The target is the ubiquitin-conjugating enzyme spm2-like from Pectinidae, or possibly one domain of it.

Target sequence: MANKGTSKGEVVVPRNFRLLHELESGEKGCGDGTVSWGLTRSDDDTLRDWTCTIIGPANSNFESRIYSVKIICDDDYPVCQPIVTFTTKINLPFVSPDGKVDVHRLVGGWNPSYTIQKILLDLRVQMRNNTRNKQPADGNFF

Starting minibinder: MIEKKIVEKNGKTYTLYAEVFDSSLIYRVEDDNTGELIFFEMLKGYDLTEEELKEHLEAMVEYFEEYSKKSLKRLVKAKLGINEEALEEYLANQ

Predicted structure:
Amino acid sequence: MANKGTSKGEVVVPRNFRLLHELESGEKGCGDGTVSWGLTRSDDDTLRDWTCTIIGPANSNFESRIYSVKIICDDDYPVCQPIVTFTTKINLPFVSPDGKVDVHRLVGGWNPSYTIQKILLDLRVQMRNNTRNKQPADGNFF
Amino acid sequence: MIEKKIVEKNGKTYTLYAEVFDSSLIYRVEDDNTGELIFFEMLKGYDLTEEELKEHLEAMVEYFEEYSKKSLKRLVKAKLGINEEALEEYLANQ
Repeated sequence: MANKGTSKGEVVVPRNFRLLHELESGEKGCGDGTVSWGLTRSDDDTLRDWTCTIIGPANSNFESRIYSVKIICDDDYPVCQPIVTFTTKINLPFVSPDGKVDVHRLVGGWNPSYTIQKILLDLRVQMRNNTRNKQPADGNFF
Repeated sequence: MIEKKIVEKNGKTYTLYAEVFDSSLIYRVEDDNTGELIFFEMLKGYDLTEEELKEHLEAMVEYFEEYSKKSLKRLVKAKLGINEEALEEYLANQ
């Protein structure tokens, strides 16, 4: 019997089960401390609106800056990718002039196992790979 | 087709189910001490093999086992885990 898709690891877990786990992971400070994620309002029982940060990599034009990212996990998450928007101005591949992130191109096609943390880390990889991009003045927002 | 696993957590016992019914993947969690259904969700368009269903159940178990008391309480009190429309559809077809 052939698998439903062509990729192994396409286990799908209910949206709220996944998002509660991601919320807890963000509260525990999982990872290397270069990114953070949490609910925009701590009492948001919809688990929809997330406020995230990325620390600009050392030895880059992003150095010593903290970039704010808004992530919206709608009802189709994680089957479908979330909406990701920088609220701090930035010049970066896959980020439009209004801050909207092309998540599909960023992660190389969405997979339901991908997380908010992965999206933030992949954005930081783009920062590292594009160290010469001119950036807007500090404190500018979209 | 249905798979289940009993999980002890925070001094209580829960049964987690993963089921394929009418090409839908159904997840349920029951509090075994009270009989209360604390999670129900139905995802349409899934025709899984037995092995795939077991993998889905194990993933759910991993998430459930890692929840803090705060997260589990939030799931239950806010009814974040109960999709009422899906549950009504499921019960109507039993």

Every structure and binding outcome here comes from computation, not from experiment.

## Variant 1

What happens on changing binder glutamate 41 to aspartate and tyrosine 67 to arginine?

Prediction: The variant ranks far worse, with no reliable pose. Glu41 originally rests on target Pro14, while Tyr67 covers target Phe17, Leu20 and His21. A charge may suit that largely nonpolar patch poorly, but either substitution could be responsible.

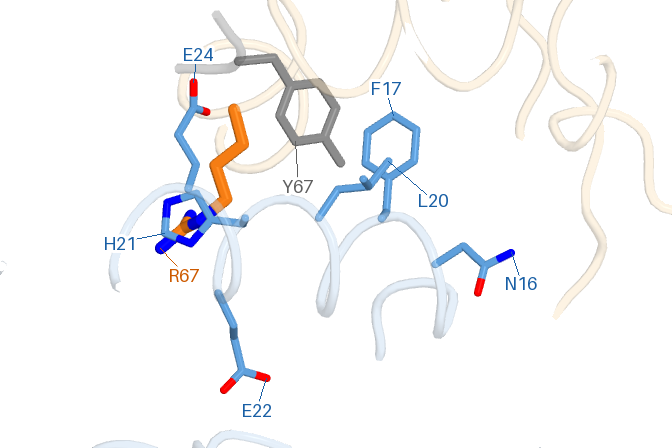
Tyrosine 67 to arginine, overlaid on the earlier pose near target Phe17, Leu20 and His21, with the old side chain gray, the new orange and the target blue. Throughout, dashed lines are the polar contacts of just the one model drawn; only those that persist from model to model count as bonds in the text.

## Variant 2

How do binder threonine 13 to lysine and leucine 43 to methionine fare?

Prediction: The modelled interaction gets stronger, and this becomes the working design. Position 13 makes no lasting target contact either way. Flexible Met43 keeps leucine's contact with target Val12 and adds Pro14, which may help, though neither substitution is tested alone.

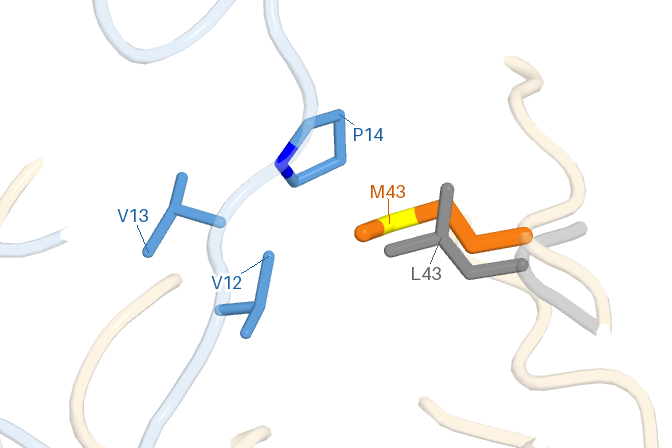
Leucine 43 to methionine beside target Val12, Val13 and Pro14.

## Variant 3

What about binder leucine 80 to proline?

Prediction: A loss, so Leu80 stays. It touches target Leu20 and Asp45, and its backbone hydrogen-bonds to target Asn16. Proline holds none of these contacts, perhaps because it lacks an amide hydrogen and constrains the loop.

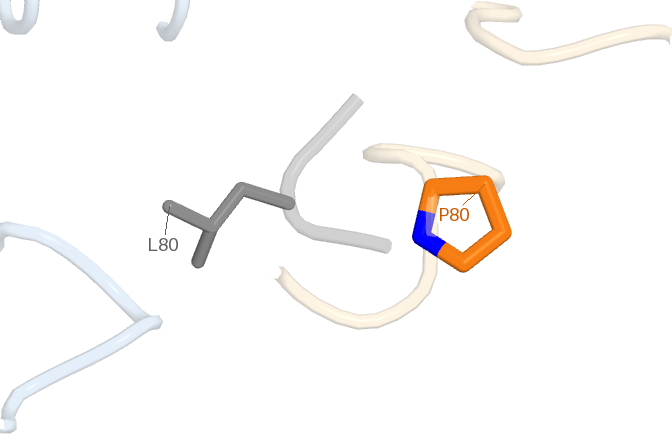
Leucine 80 to proline, with the earlier binder overlaid on the variant's pose.

## Variant 4

Suppose binder tyrosine 27 goes to methionine and tyrosine 67 to serine?

Prediction: This is expected to be a weaker binder. Met27 still meets target Pro14 but cannot make tyrosine's hydrogen bond to the target's Val12 backbone. Little Ser67 leaves target Phe17, Leu20 and His21, only grazing Glu24. Both losses may matter.

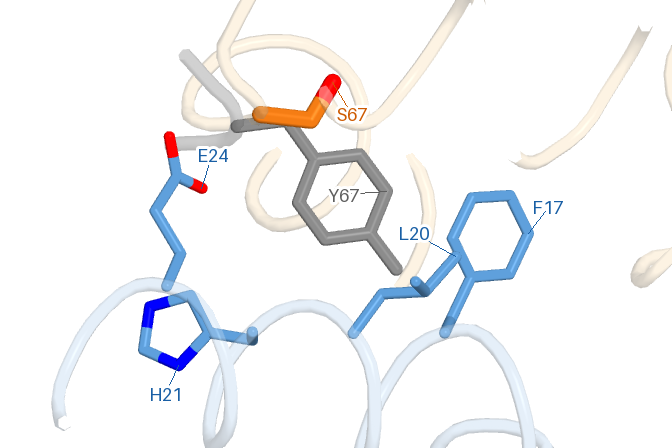
Tyrosine 67 to serine near target Phe17, Leu20, His21 and Glu24.

## Variant 5

What follows from binder tyrosine 27 to leucine and arginine 74 to asparagine?

Prediction: Binding is far less likely, by the model, and no dependable pose emerges. Leucine lacks the hydroxyl that bonds to target Val12. Asparagine may be too short and polar to replace Arg74 against target Leu20, Leu23 and the Ser42 backbone.

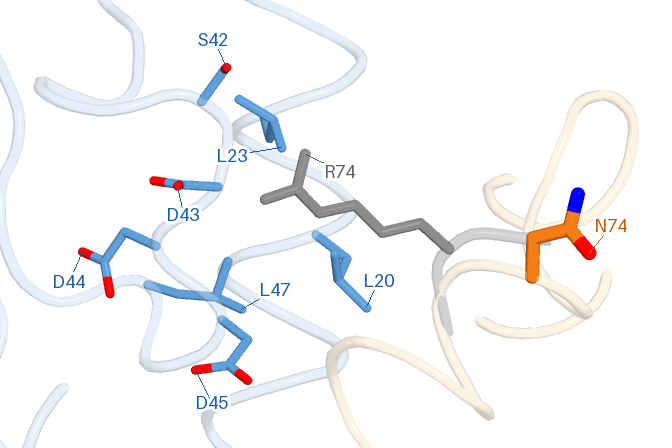
Arginine 74 to asparagine near target Leu20, Leu23, Ser42 and Asp45.

## Variant 6

How about binder tyrosine 67 to glutamate and serine 68 to threonine?

Prediction: A large loss, leaving the pose uncertain. Glu67 would put a charge where a ring covered target Phe17 and Leu20. Branched threonine might also disturb Ser68's hydrogen bonds to target Glu24.

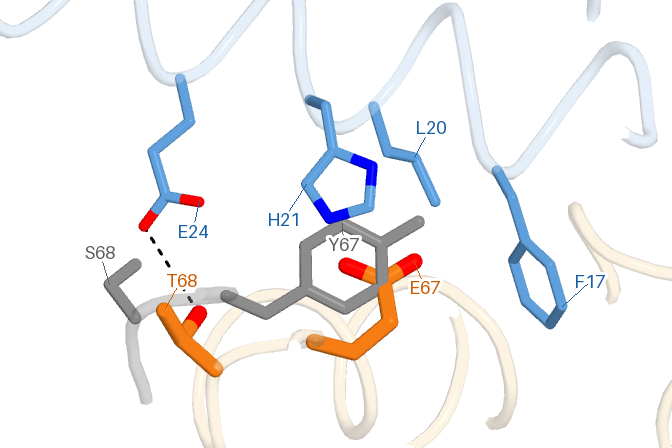
Tyrosine 67 to glutamate and serine 68 to threonine near target Phe17, Leu20, His21 and Glu24.

## Variant 7

What does binder glutamate 41 to asparagine do?

Prediction: It ranks worse. Both residues touch target Pro14, though the neighbouring binder Met43 now loses that contact. The contacts offer no clear explanation.

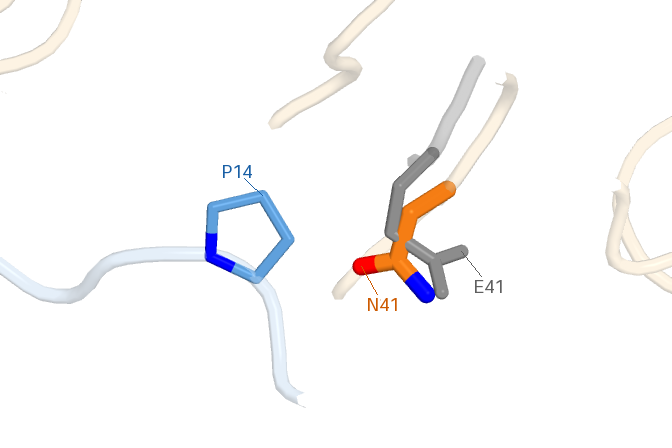
Glutamate 41 to asparagine beside target Pro14.

## Variant 8

Where do binder tyrosine 63 to aspartate and tyrosine 67 to methionine lead?

Prediction: The modelled interaction weakens. Tyr63 spans target Val13, Phe17, Arg18 and His21 and hydrogen-bonds to Arg18, whereas short Asp63 reaches only Phe17. Met67 also touches only that target residue, so coverage shrinks at both positions.

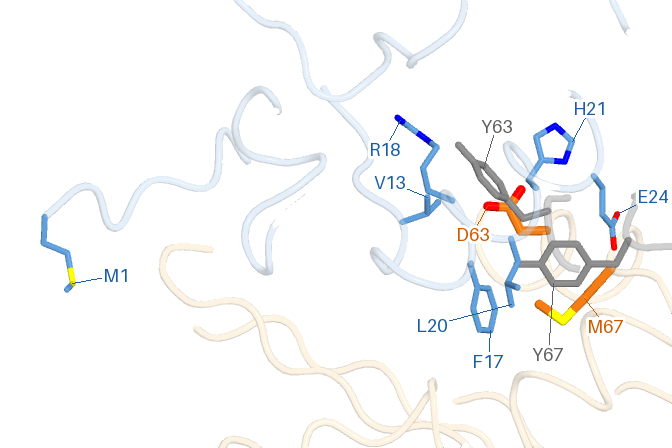
Tyrosine 63 to aspartate and tyrosine 67 to methionine around target Val13, Phe17, Arg18 and His21.

## Variant 9

And binder tyrosine 67 to methionine alone?

Prediction: A gain, giving a new working design. Met67 lies against target Phe17 and Leu20, giving up tyrosine's His21 contact and its hydrogen bond to the Phe17 backbone. Elsewhere, binder Glu41 gains a hydrogen bond to the target's Arg15 backbone, and binder Glu52 gains one to target Ser7.

A flexible nonpolar chain may fit this patch more comfortably than a ring. The comparison also identifies Asp63 as the previous variant's liability.

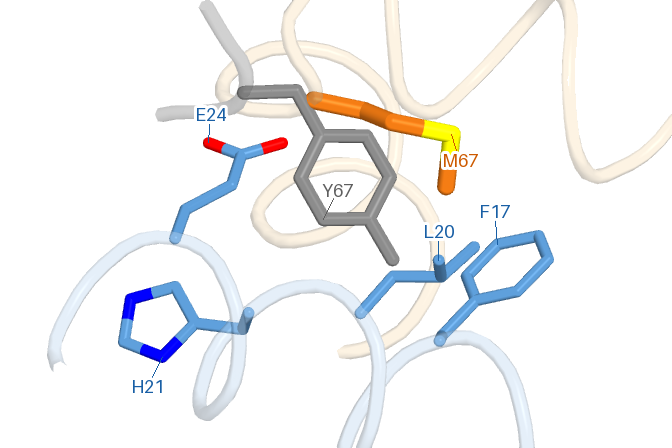
Tyrosine 67 to methionine near target Phe17, Leu20 and His21.

## Variant 10

What comes of binder glutamate 41 to methionine?

Prediction: Little changes, and Glu41 stays. Methionine loses the hydrogen bond to target Arg15 but lies against both that residue and Pro14. Given asparagine's poorer showing, length may matter more here than charge.

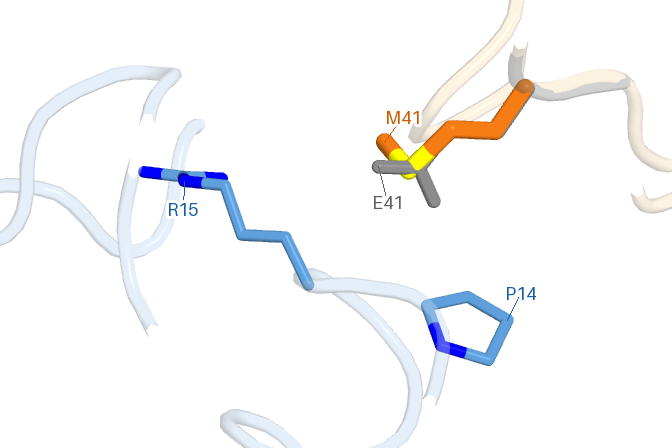
Glutamate 41 to methionine beside target Pro14 and Arg15.

## Variant 11

What if binder tyrosine 27 goes to glutamate and tyrosine 63 to phenylalanine?

Prediction: The variant ranks far worse and has no trustworthy pose. Position 27 trades its ring against target Val13 and Pro14, and its hydroxyl bonded to Val12, for a charge. Position 63 keeps a ring but loses the hydroxyl that bonded to target Arg18. The two effects cannot be separated.

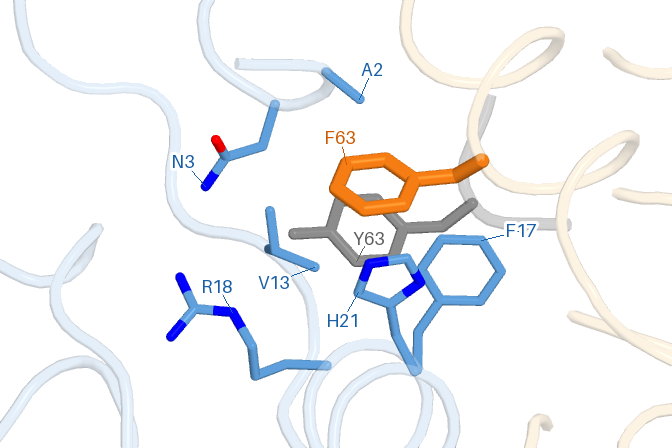
Tyrosine 63 to phenylalanine near target Val13, Phe17, Arg18 and His21.

## Variant 12

How do binder phenylalanine 39 to tyrosine and arginine 74 to valine compare?

Prediction: A stronger binder is expected, and both substitutions join the working design. Tyr39 keeps the ring contacts with target Pro14 and Phe17 and adds a hydrogen bond to the Asn16 backbone. Val74 touches target Leu20, forgoing arginine's hydrogen bond to target Ser42 and salt bridge with Asp45. Binder Tyr63 also loses its bond to target Arg18.

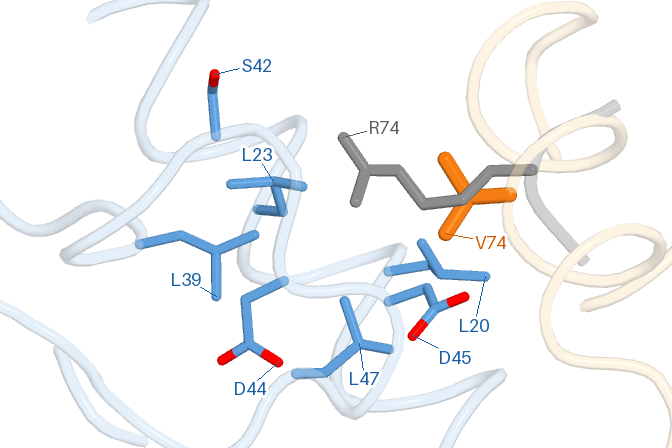
Arginine 74 to valine near target Leu20, Ser42 and Asp45.

## Variant 13

What happens on returning binder tyrosine 39 to phenylalanine?

Prediction: It ranks worse, so Tyr39 remains. The ring still meets target Pro14 and Phe17, but the Asn16 bond disappears, as do binder Glu41's contacts with target Pro14 and Arg15. This isolates the hydroxyl, which probably anchors the strand to the target's backbone.

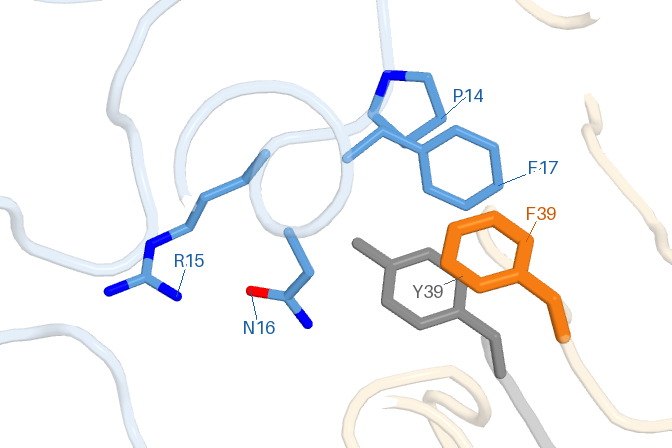
Tyrosine 39 to phenylalanine beside target Pro14, Asn16 and Phe17.

## Variant 14

What about binder methionine 43 to leucine and valine 74 to arginine?

Prediction: The ranking holds about level, and the working design stands. Either residue at 43 now touches target Val79. Arg74 keeps the target Leu20 contact and recovers its bonds to Ser42 and Asp45. Those bonds seem dispensable, unless the two substitutions offset each other.

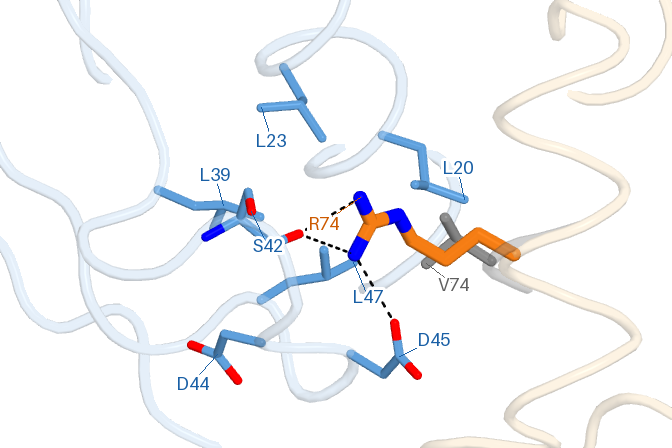
Valine 74 to arginine near target Leu20, Ser42 and Asp45.

## Variant 15

How do binder asparagine 33 to aspartate and isoleucine 82 to proline fare?

Prediction: Essentially no change, and neither is kept. Position 33 has no persistent target contact, and proline touches target Arg15 and Asp75 as isoleucine does, suggesting a tolerant loop position.

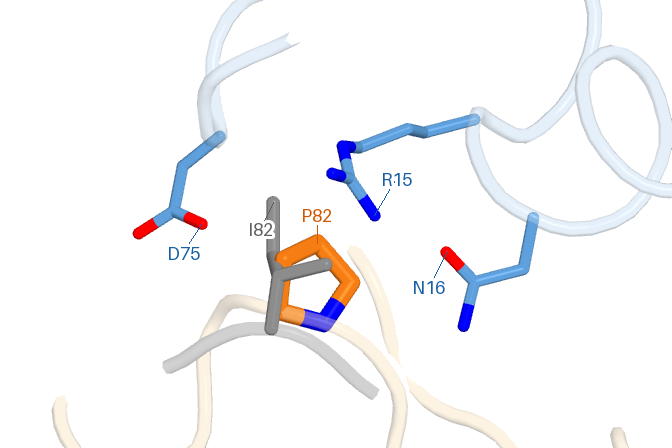
Isoleucine 82 to proline near target Arg15, Asn16 and Asp75.

## Variant 16

What follows from binder glutamate 41 to asparagine and tyrosine 63 to alanine?

Prediction: The modelled interaction gets much weaker. Asn41 loses target Pro14 and the Arg15 hydrogen bond, merely brushing Arg15 and Asp75. Ala63 keeps only Phe17 of tyrosine's four target partners. Binder Tyr39 and His56 also lose their bonds to the target's backbone, suggesting that the shorter side chains loosen the wider interface.

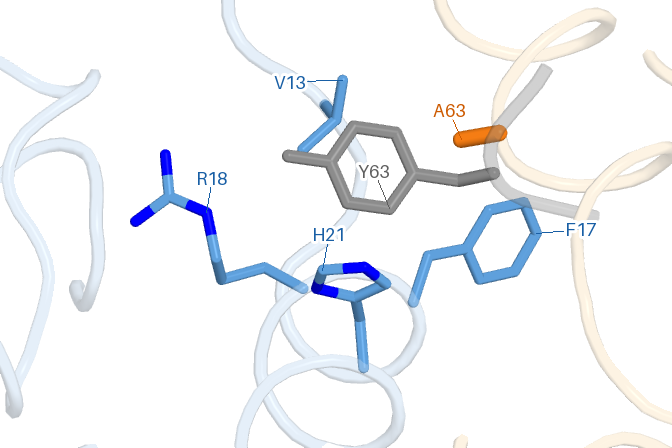
Tyrosine 63 to alanine near target Val13, Phe17, Arg18 and His21.

## The resulting design

Variant 12 is the best overall, ranking far better than the start, with a confidently predicted interface. It carries Lys13, Tyr39, Met43, Met67 and Val74.

Final minibinder: MIEKKIVEKNGKKYTLYAEVFDSSLIYRVEDDNTGELIYFEMMKGYDLTEEELKEHLEAMVEYFEEMSKKSLKVLVKAKLGINEEALEEYLANQ

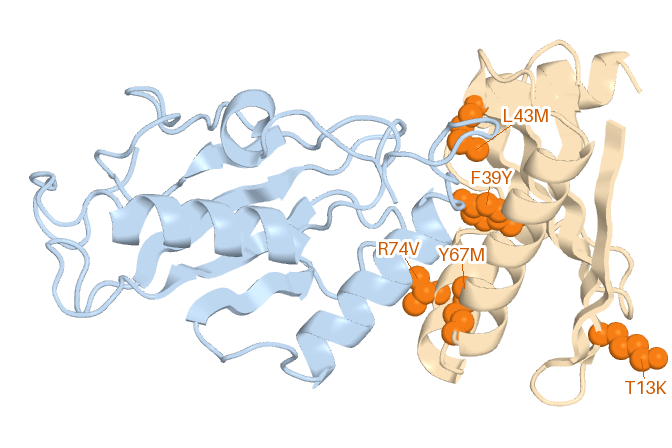
The final complex, with the target pale blue, the binder pale orange and side chains that differ from the start as orange spheres.

## What this target wants

The predictions favor nonpolar cover over target Pro14, Phe17 and Leu20. Binder Tyr63 supplies a broad ring, and methionine is the best residue tried at 67. Binder Met60, Phe64 and Leu75 complete the patch, though they are never varied.

They also favor hydrogen bonds to the target's backbone: binder Tyr39 to Asn16, and binder Tyr27 and His56 to Val12. Tyr39 has the most direct support. Every variant replacing Tyr27 ranks lower, but each includes another substitution. At the edge, binder Ser68 and Ser71 bond to target Glu24, and binder Lys70 pairs with target Glu27.

Binder position 41 appears to need a long side chain, either glutamate or methionine, while 43, 74 and 82 seem more forgiving. The predictions argue against proline at 80, asparagine at 41, phenylalanine at 39 and short residues at 63. On evidence from paired substitutions only, charged or small polar residues at 67 also look best avoided.